Tuning a nanobody against a bacterial carrier domain

The target, a carrier domain-containing protein from Nocardioidaceae: MDPRRVRQVAELVELVTGTPAGDVRPEHRFVDDLRVDSLSMIEVLEGFERRLGVRVPDAVTRELVHVGDLVDFLAHQERRTPGA

The starting nanobody: QVQLVESGGGLVQAGDSLRLACAASGITSDFLIMGWFRQAPGKEREYIARIGGAGSFTYYADSVKGRYTISRDNAKNTAYLQMNSLKPEDTANYYCAAKDLSLLRGGPGEYDYWGQGTQVTVSS

Predicted complex (target, then binder):
């Protein structure tokens, strides 16, 4: 798993929730562990889009449970658009 | 239709290893999150492992962390669960589950497909 991507997601979670980024781990659940509700999840992903230029469709966000699920989805997206 | 077929269960001795496989067929997308659950007699189903569609994220419950390893072969749409240092308390029916992100239904933690299970029995 790309530790840079994990850190990027963790920093966005911190901005939205106040949880220190260093306390955010890939196994953490957005809702159950980090208290990221639906609105906060949208804010995390919009911030991710603004900072990294990567869009996660709203429908996919409903399926994400762990921080690592998001990082893994992004790794999948990168494989489908190689070389850029 | 997606079908999940578990295999590799059986009767083993404490300390032995087993490798379970979950073959997914009928896949219409290339992003399938896969997980393993187990249920011992008289107990609630336990979420024990999960692997992301790209295979870069794995999760383990504390009860199996360090002893179980989940992996996948995307060419075969198959997930594996390597179970080492088995204990009698690992005795359970083991279920594979899958979430197809292309279907866009259900919610967080809900899986679209379930296998029928494969029994693992660990004798002391």
């Amino acid at each position: 798993m790309d530790p840079r991507r994990v850190r990027q997601v963790a920093e966005l979670v911190e901005l939205v929730t106040g949880t220190p980024a260093g306390d955010v781990r890939p196994e953490h659940r957005f809702v159950d562990d980090l208290r990221v509700d639906s609105l906060s999840m949208i804010e995390v992903l919009e911030g991710f889009e603004r900072r990294l230029g990567v869009r996660v469709p709203d429908a996919v966000t409903r399926e994400l449970v762990h921080v690592g699920d998001l990082v893994d989805f992004l790794a999948h997206q990168e494989r489908r658009t190689p070389g850029a | 239709q997606v079908q999940l077929v578990e295999s590799g269960g059986g009767l083993v001795q404490a300390g032995d290893s087993l490798r379970l496989a979950c073959a997914a067929s009928g896949i219409t997308s290339d992003f399938l999150i896969m997980g393993w659950f187990r249920q011992a007699p008289g107990k609630e189903r336990e979420y024990i492992a999960r692997i992301g569609g790209a295979g870069s994220f794995t999760y383990y419950a504390d009860s199996v962390k360090g002893r179980y390893t989940i992996s996948r072969d995307n060419a075969k749409n198959t997930a594996y669960l390597q179970m080492n240092s088995l204990k009698p308390e690992d005795t359970a029916n083991y279920y594979c589950a899958a979430k197809d992100l292309s279907l866009l239904r259900g919610g967080p933690g809900e899986y679209d497909y379930w296998g029928q299970g494969t029994q693992v029995t660990v004798s002391s």

The site comprised the target's helical stretches from A59 to E63 and G68 to R80, plus loop residues M1, P26, E27, V65 and H66. It mixed acidic, basic and nonpolar side chains. Residues are numbered sequentially along each chain, without an antibody numbering scheme, and all substitutions were in the nanobody. Every structure and outcome here is a model's prediction, not a laboratory measurement.

The first step was F31S+L104G+R105P. F31 in CDR1 had rested against target F73 and H76, while in CDR3, L104 had covered target A59 and V60 and R105 had made a backbone hydrogen bond to target E63. The variant was predicted to bind less avidly than the starting design, which remained the current lead. The model could not place it reliably. Lost nonpolar surface or a backbone constrained by proline could each have contributed.

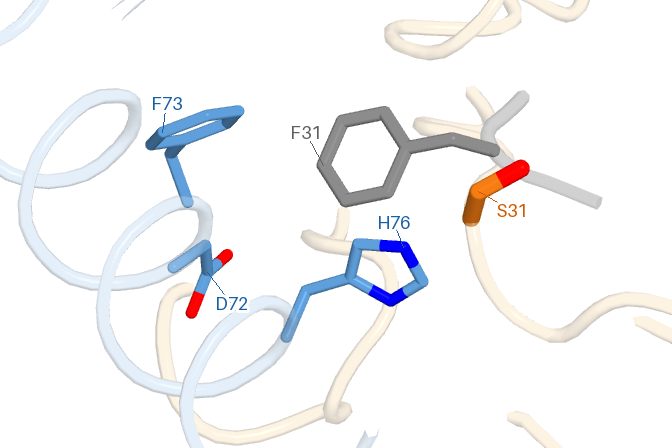
F31S near target D72, F73 and H76, with the old side chain gray, the new one orange and target residues blue. Each close-up shows one of several predicted models, with close polar atoms joined by dashes; the text follows the consensus of the predictions, so the two can differ.

Next came L101M in CDR3, where the leucine had lain against target E63 and F73. The computed outcome was positive for binding, and the variant became the current lead. Methionine kept only the E63 contact, so the contacts did not explain the gain.

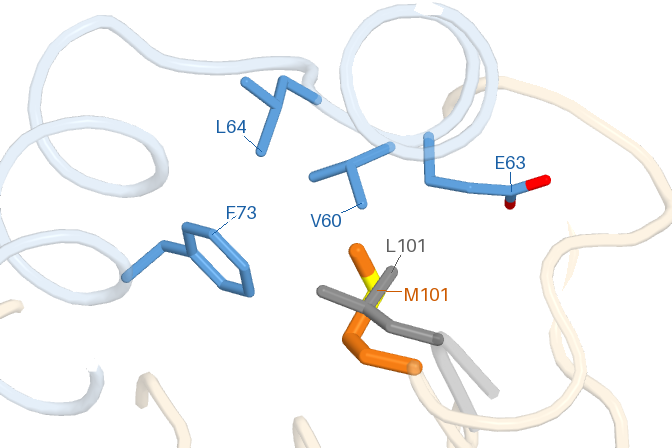
L101M with target V60, E63, L64 and F73.

R50L changed a CDR2 arginine that touched target V65 and formed a salt bridge with target D69. Think of it as a large predicted downgrade. No dependable pose emerged, probably because leucine left the acidic D69 without its charged partner.

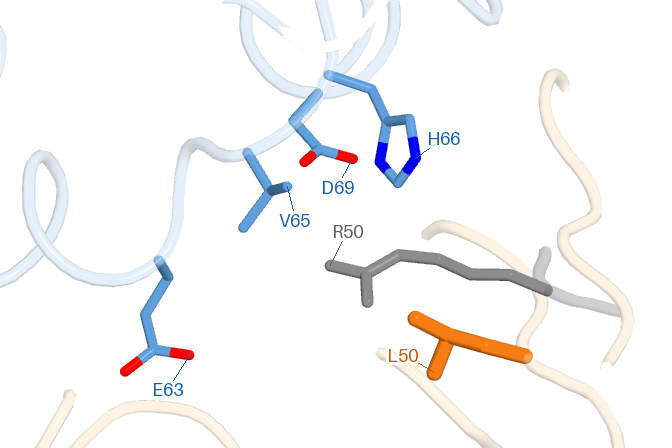
R50L with target E63, V65, H66 and D69.

L104I rearranged the branching of the side chain that covered target A59 and V60. From what the model said, it likely diminished binding. Isoleucine retained A59 but lost V60, and the nanobody's F57 stopped packing against target D72. Branching closer to the backbone may have fitted less well in this version of the loop.

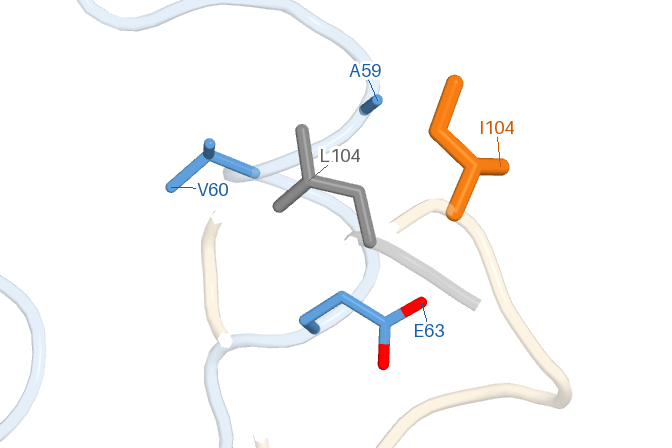
L104I with target A59, V60 and E63.

D30Y replaced a CDR1 aspartate that leaned on target H76 and R80 and formed a salt bridge with the latter. The variant was expected to bind far less avidly than the current lead. Its position on the target was uncertain. Tyrosine removed the negative charge facing R80 and added bulk, either of which could have been costly.

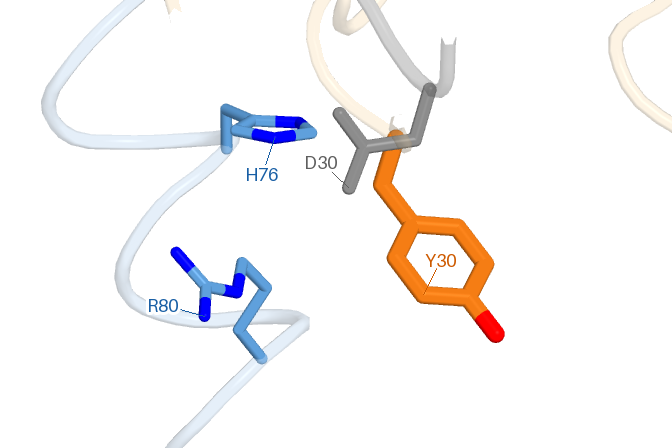
D30Y with target H76 and R80.

G106M added a long side chain in CDR3, where glycine had only grazed target E63. The computed effect on binding was negative, and the model settled on no clear arrangement. Methionine may have been too large for this part of the loop.

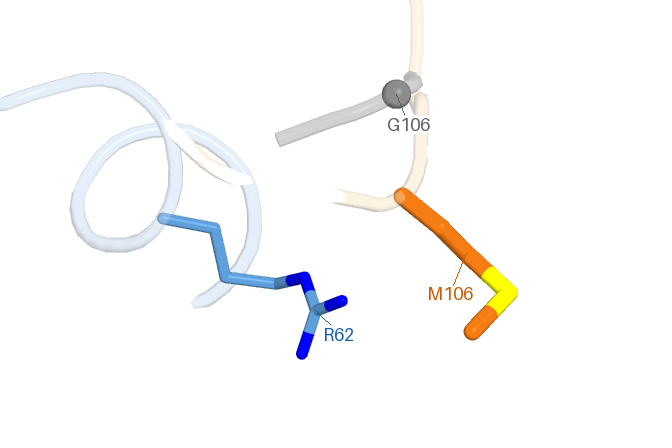
G106M beside target R62.

The next step was I33G+T58A. I33 in CDR1 had brushed target D69, and T58 in CDR2 had no consistent contact. The pair amounted to a predicted upgrade and joined L101M in the current lead. Neither new residue touched the target steadily, but their neighbors shifted. The nanobody's L32 and M101 gained target F73, and R50 packed against target D69, while F31 lost target F73 and H76 and F57 lost packing on target D72. The smaller residues may have let the loops resettle, though neither could be credited separately.

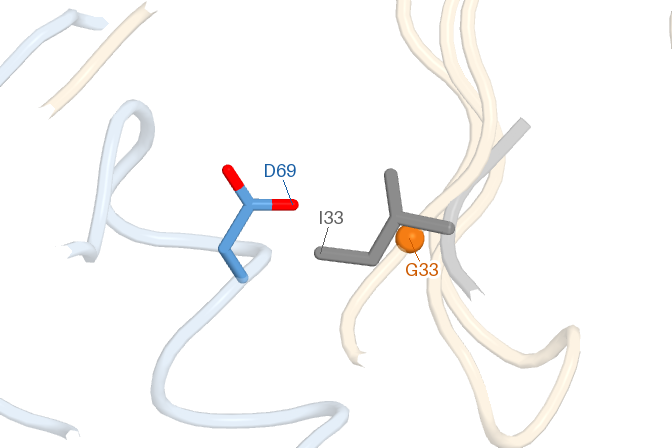
I33G beside target D69.

F57Y added a hydroxyl to a CDR2 ring nestled among target M1, P26, E27, H66, G68 and D69, at a position whose backbone hydrogen-bonded to target D72. According to the model, it likely weakened binding greatly. No trustworthy pose was found. Such an enclosed ring may have had neither room nor a hydrogen-bond partner for the extra oxygen.

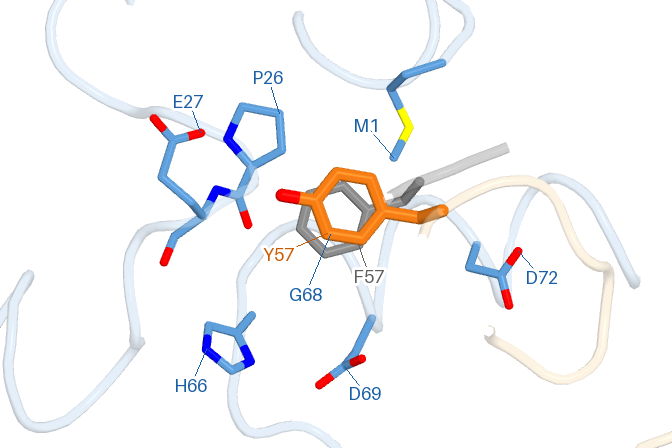
F57Y among target M1, P26, E27, H66, G68, D69 and D72.

In D30Y+G53E, the aspartate had hydrogen-bonded to target H76 and paired with R80, while G53 in CDR2 had made a backbone hydrogen bond to target D72. The variant was predicted to bind much less avidly, and its docking was unresolved. Glutamate near D72 could have caused repulsion, but D30Y alone had already fared badly, leaving the cost of G53E unknown.

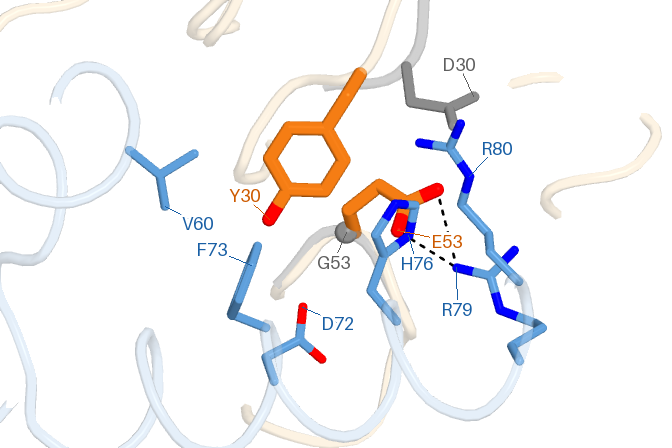
G53E and D30Y with target V60, D72, F73, H76, R79 and R80.

A54Y+G55S+S56R changed three consecutive CDR2 residues, each hydrogen-bonded through its backbone to target D72. A54 also bonded to target R79 and fitted against D72, A75 and H76, and the S56 side chain added another bond to D72. The computed outcome was strongly negative, with no reliable complex. Larger residues probably disturbed this compact turn around the aspartate, although their individual effects were not separated.

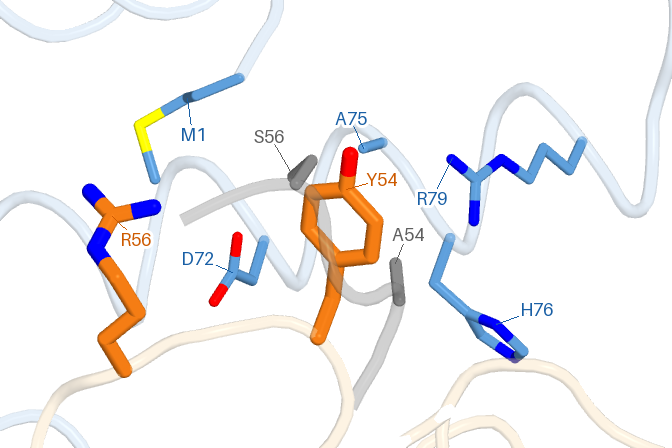
A54Y and S56R with target M1, D72, A75, H76 and R79.

S56T+G109S altered the serine that bonded twice to target D72 and a CDR3 glycine lightly touching target V65. Think of the pair as a steep drop in predicted binding. The model could not dock it with assurance. Threonine kept a hydroxyl, so its extra methyl may have crowded the turn, or position 109 may have needed glycine's flexibility.

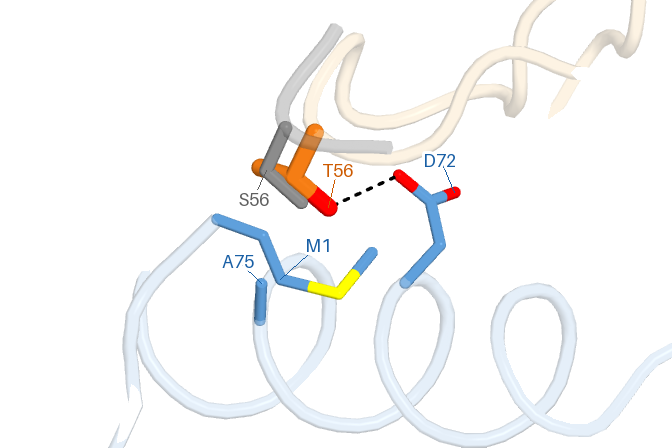
S56T with target M1, D72 and A75.

L104I was then tried on the current lead, whose leucine now contacted target A59, V60 and E63. The model suggested greatly diminished binding and gave no firm pose. As before, isoleucine by itself seemed a poorer fit to this patch.

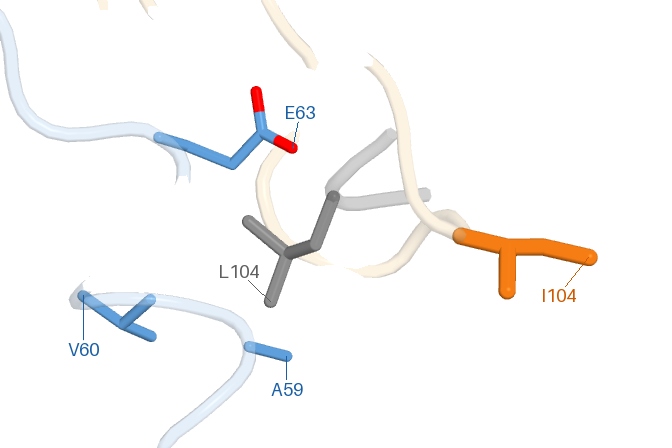
L104I, laid onto the earlier design's pose, with target A59, V60 and E63.

A54S+P108D changed the alanine tucked against target D72, A75 and H76 and a CDR3 proline that skimmed target R62 through V65. The variant was expected to bind far less avidly, and its orientation was unclear. Serine may have been too polar for the snug alanine site, while aspartate could have loosened CDR3 or repelled target E63.

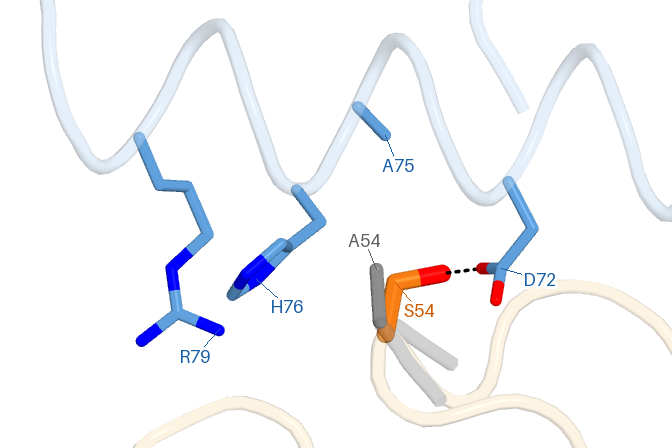
A54S with target D72, A75, H76 and R79.

Next was L32P+G52R+Y59V. L32 in CDR1 had contacted target E63 and F73. In CDR2, G52 had lain just within reach of target D72, and Y59 had rested on target E27 and H66. The computed outcome was sharply negative for binding, without a credible pose. Proline could have distorted CDR1, arginine could have crowded CDR2, and valine removed an aromatic surface, so no single cause stood out.

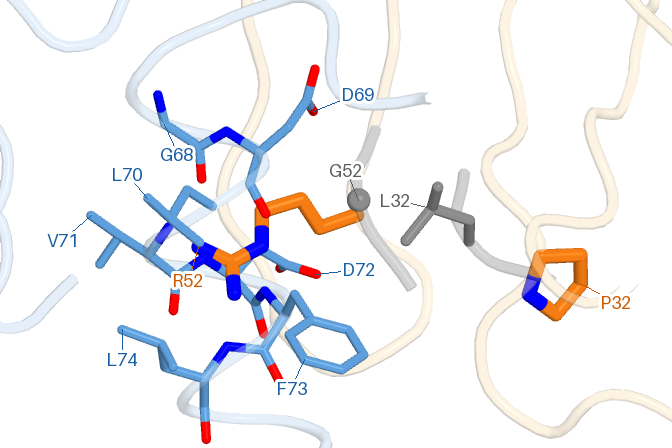
G52R and L32P, laid onto the earlier design's pose, with target G68 through L74.

G33R+L104I+G106S combined a glycine with no steady contact, the leucine on target A59, V60 and E63, and the glycine that grazed E63. The combination was a large predicted upgrade and became the current lead. R33 formed salt bridges with target E63 and D69 and a hydrogen bond to the E63 backbone. I104 packed against target A59 and R62, and S106 made a backbone hydrogen bond to R62. The nanobody's F31 gained target V60, D72 and F73, while L32 lost F73, and the hydrogen bonds from D30 to target H76 and framework Y47 to target H66 disappeared.

An arginine between two acidic residues was a plausible source of the gain, and serine may have fitted where methionine had not. Because L104I alone had twice lowered predicted binding, it was either helped by its new neighbors or outweighed by them. No variant isolated G33R or G106S.

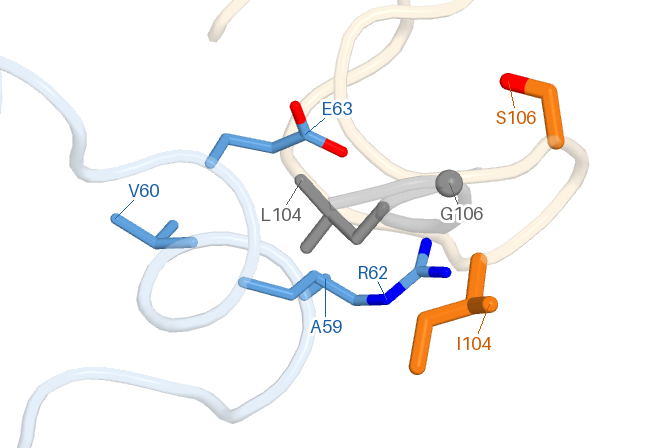
L104I and G106S with target A59, V60, R62 and E63.

F57I swapped the ring lying among target M1, P26, E27, H66, G68 and D69 for a branched aliphatic side chain. From what the model said, binding likely fell steeply. Isoleucine reached only target G68 and D72. Farther away, F31 lost target V60, and both I104 and S106 lost target R62. Together with F57Y, this suggested a pocket closely matched to phenylalanine's size, flatness and nonpolar character.

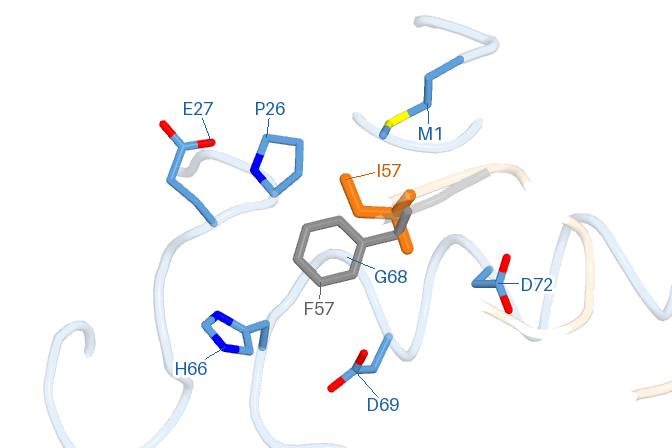
F57I among target M1, P26, E27, H66, G68, D69 and D72.

The best design overall carried I33R+T58A+L101M+L104I+G106S relative to the start. It was predicted to bind far better, with a confidently modelled interface.

Its sequence: QVQLVESGGGLVQAGDSLRLACAASGITSDFLRMGWFRQAPGKEREYIARIGGAGSFAYYADSVKGRYTISRDNAKNTAYLQMNSLKPEDTANYYCAAKDMSLIRSGPGEYDYWGQGTQVTVSS

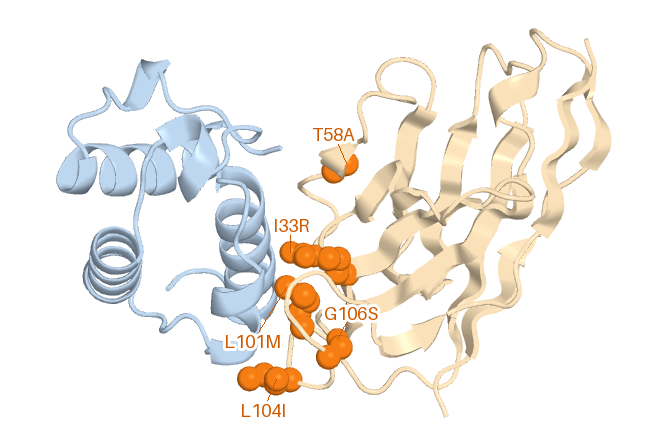
The whole final complex, with the target pale blue, the nanobody pale orange and side chains that differ from the start as orange spheres.

The predictions favored a binder that answered this target's charges: R33 and K99 at target E63, R33 and R50 at target D69, and D30 at target R80. They favored a small-residue turn, G53 through S56, wrapping target D72 in hydrogen bonds, and phenylalanine at binder position 57 in the pocket by target P26, H66 and G68. Binder F31 supplied aromatic packing around target F73 and H76, and Y59 covered target H66. In CDR3, nonpolar M101 and I104 and compact S106, P108 and G109 lay along target A59 to E63.

The predictions argued against removing the charges at binder positions 30 and 50, replacing F57 even with tyrosine, or putting methionine at 106. Enlarging the CDR2 turn also fared badly, though it was only tried alongside other substitutions. Isoleucine at 104 was favored only in company with R33 and S106, so those three are best kept together.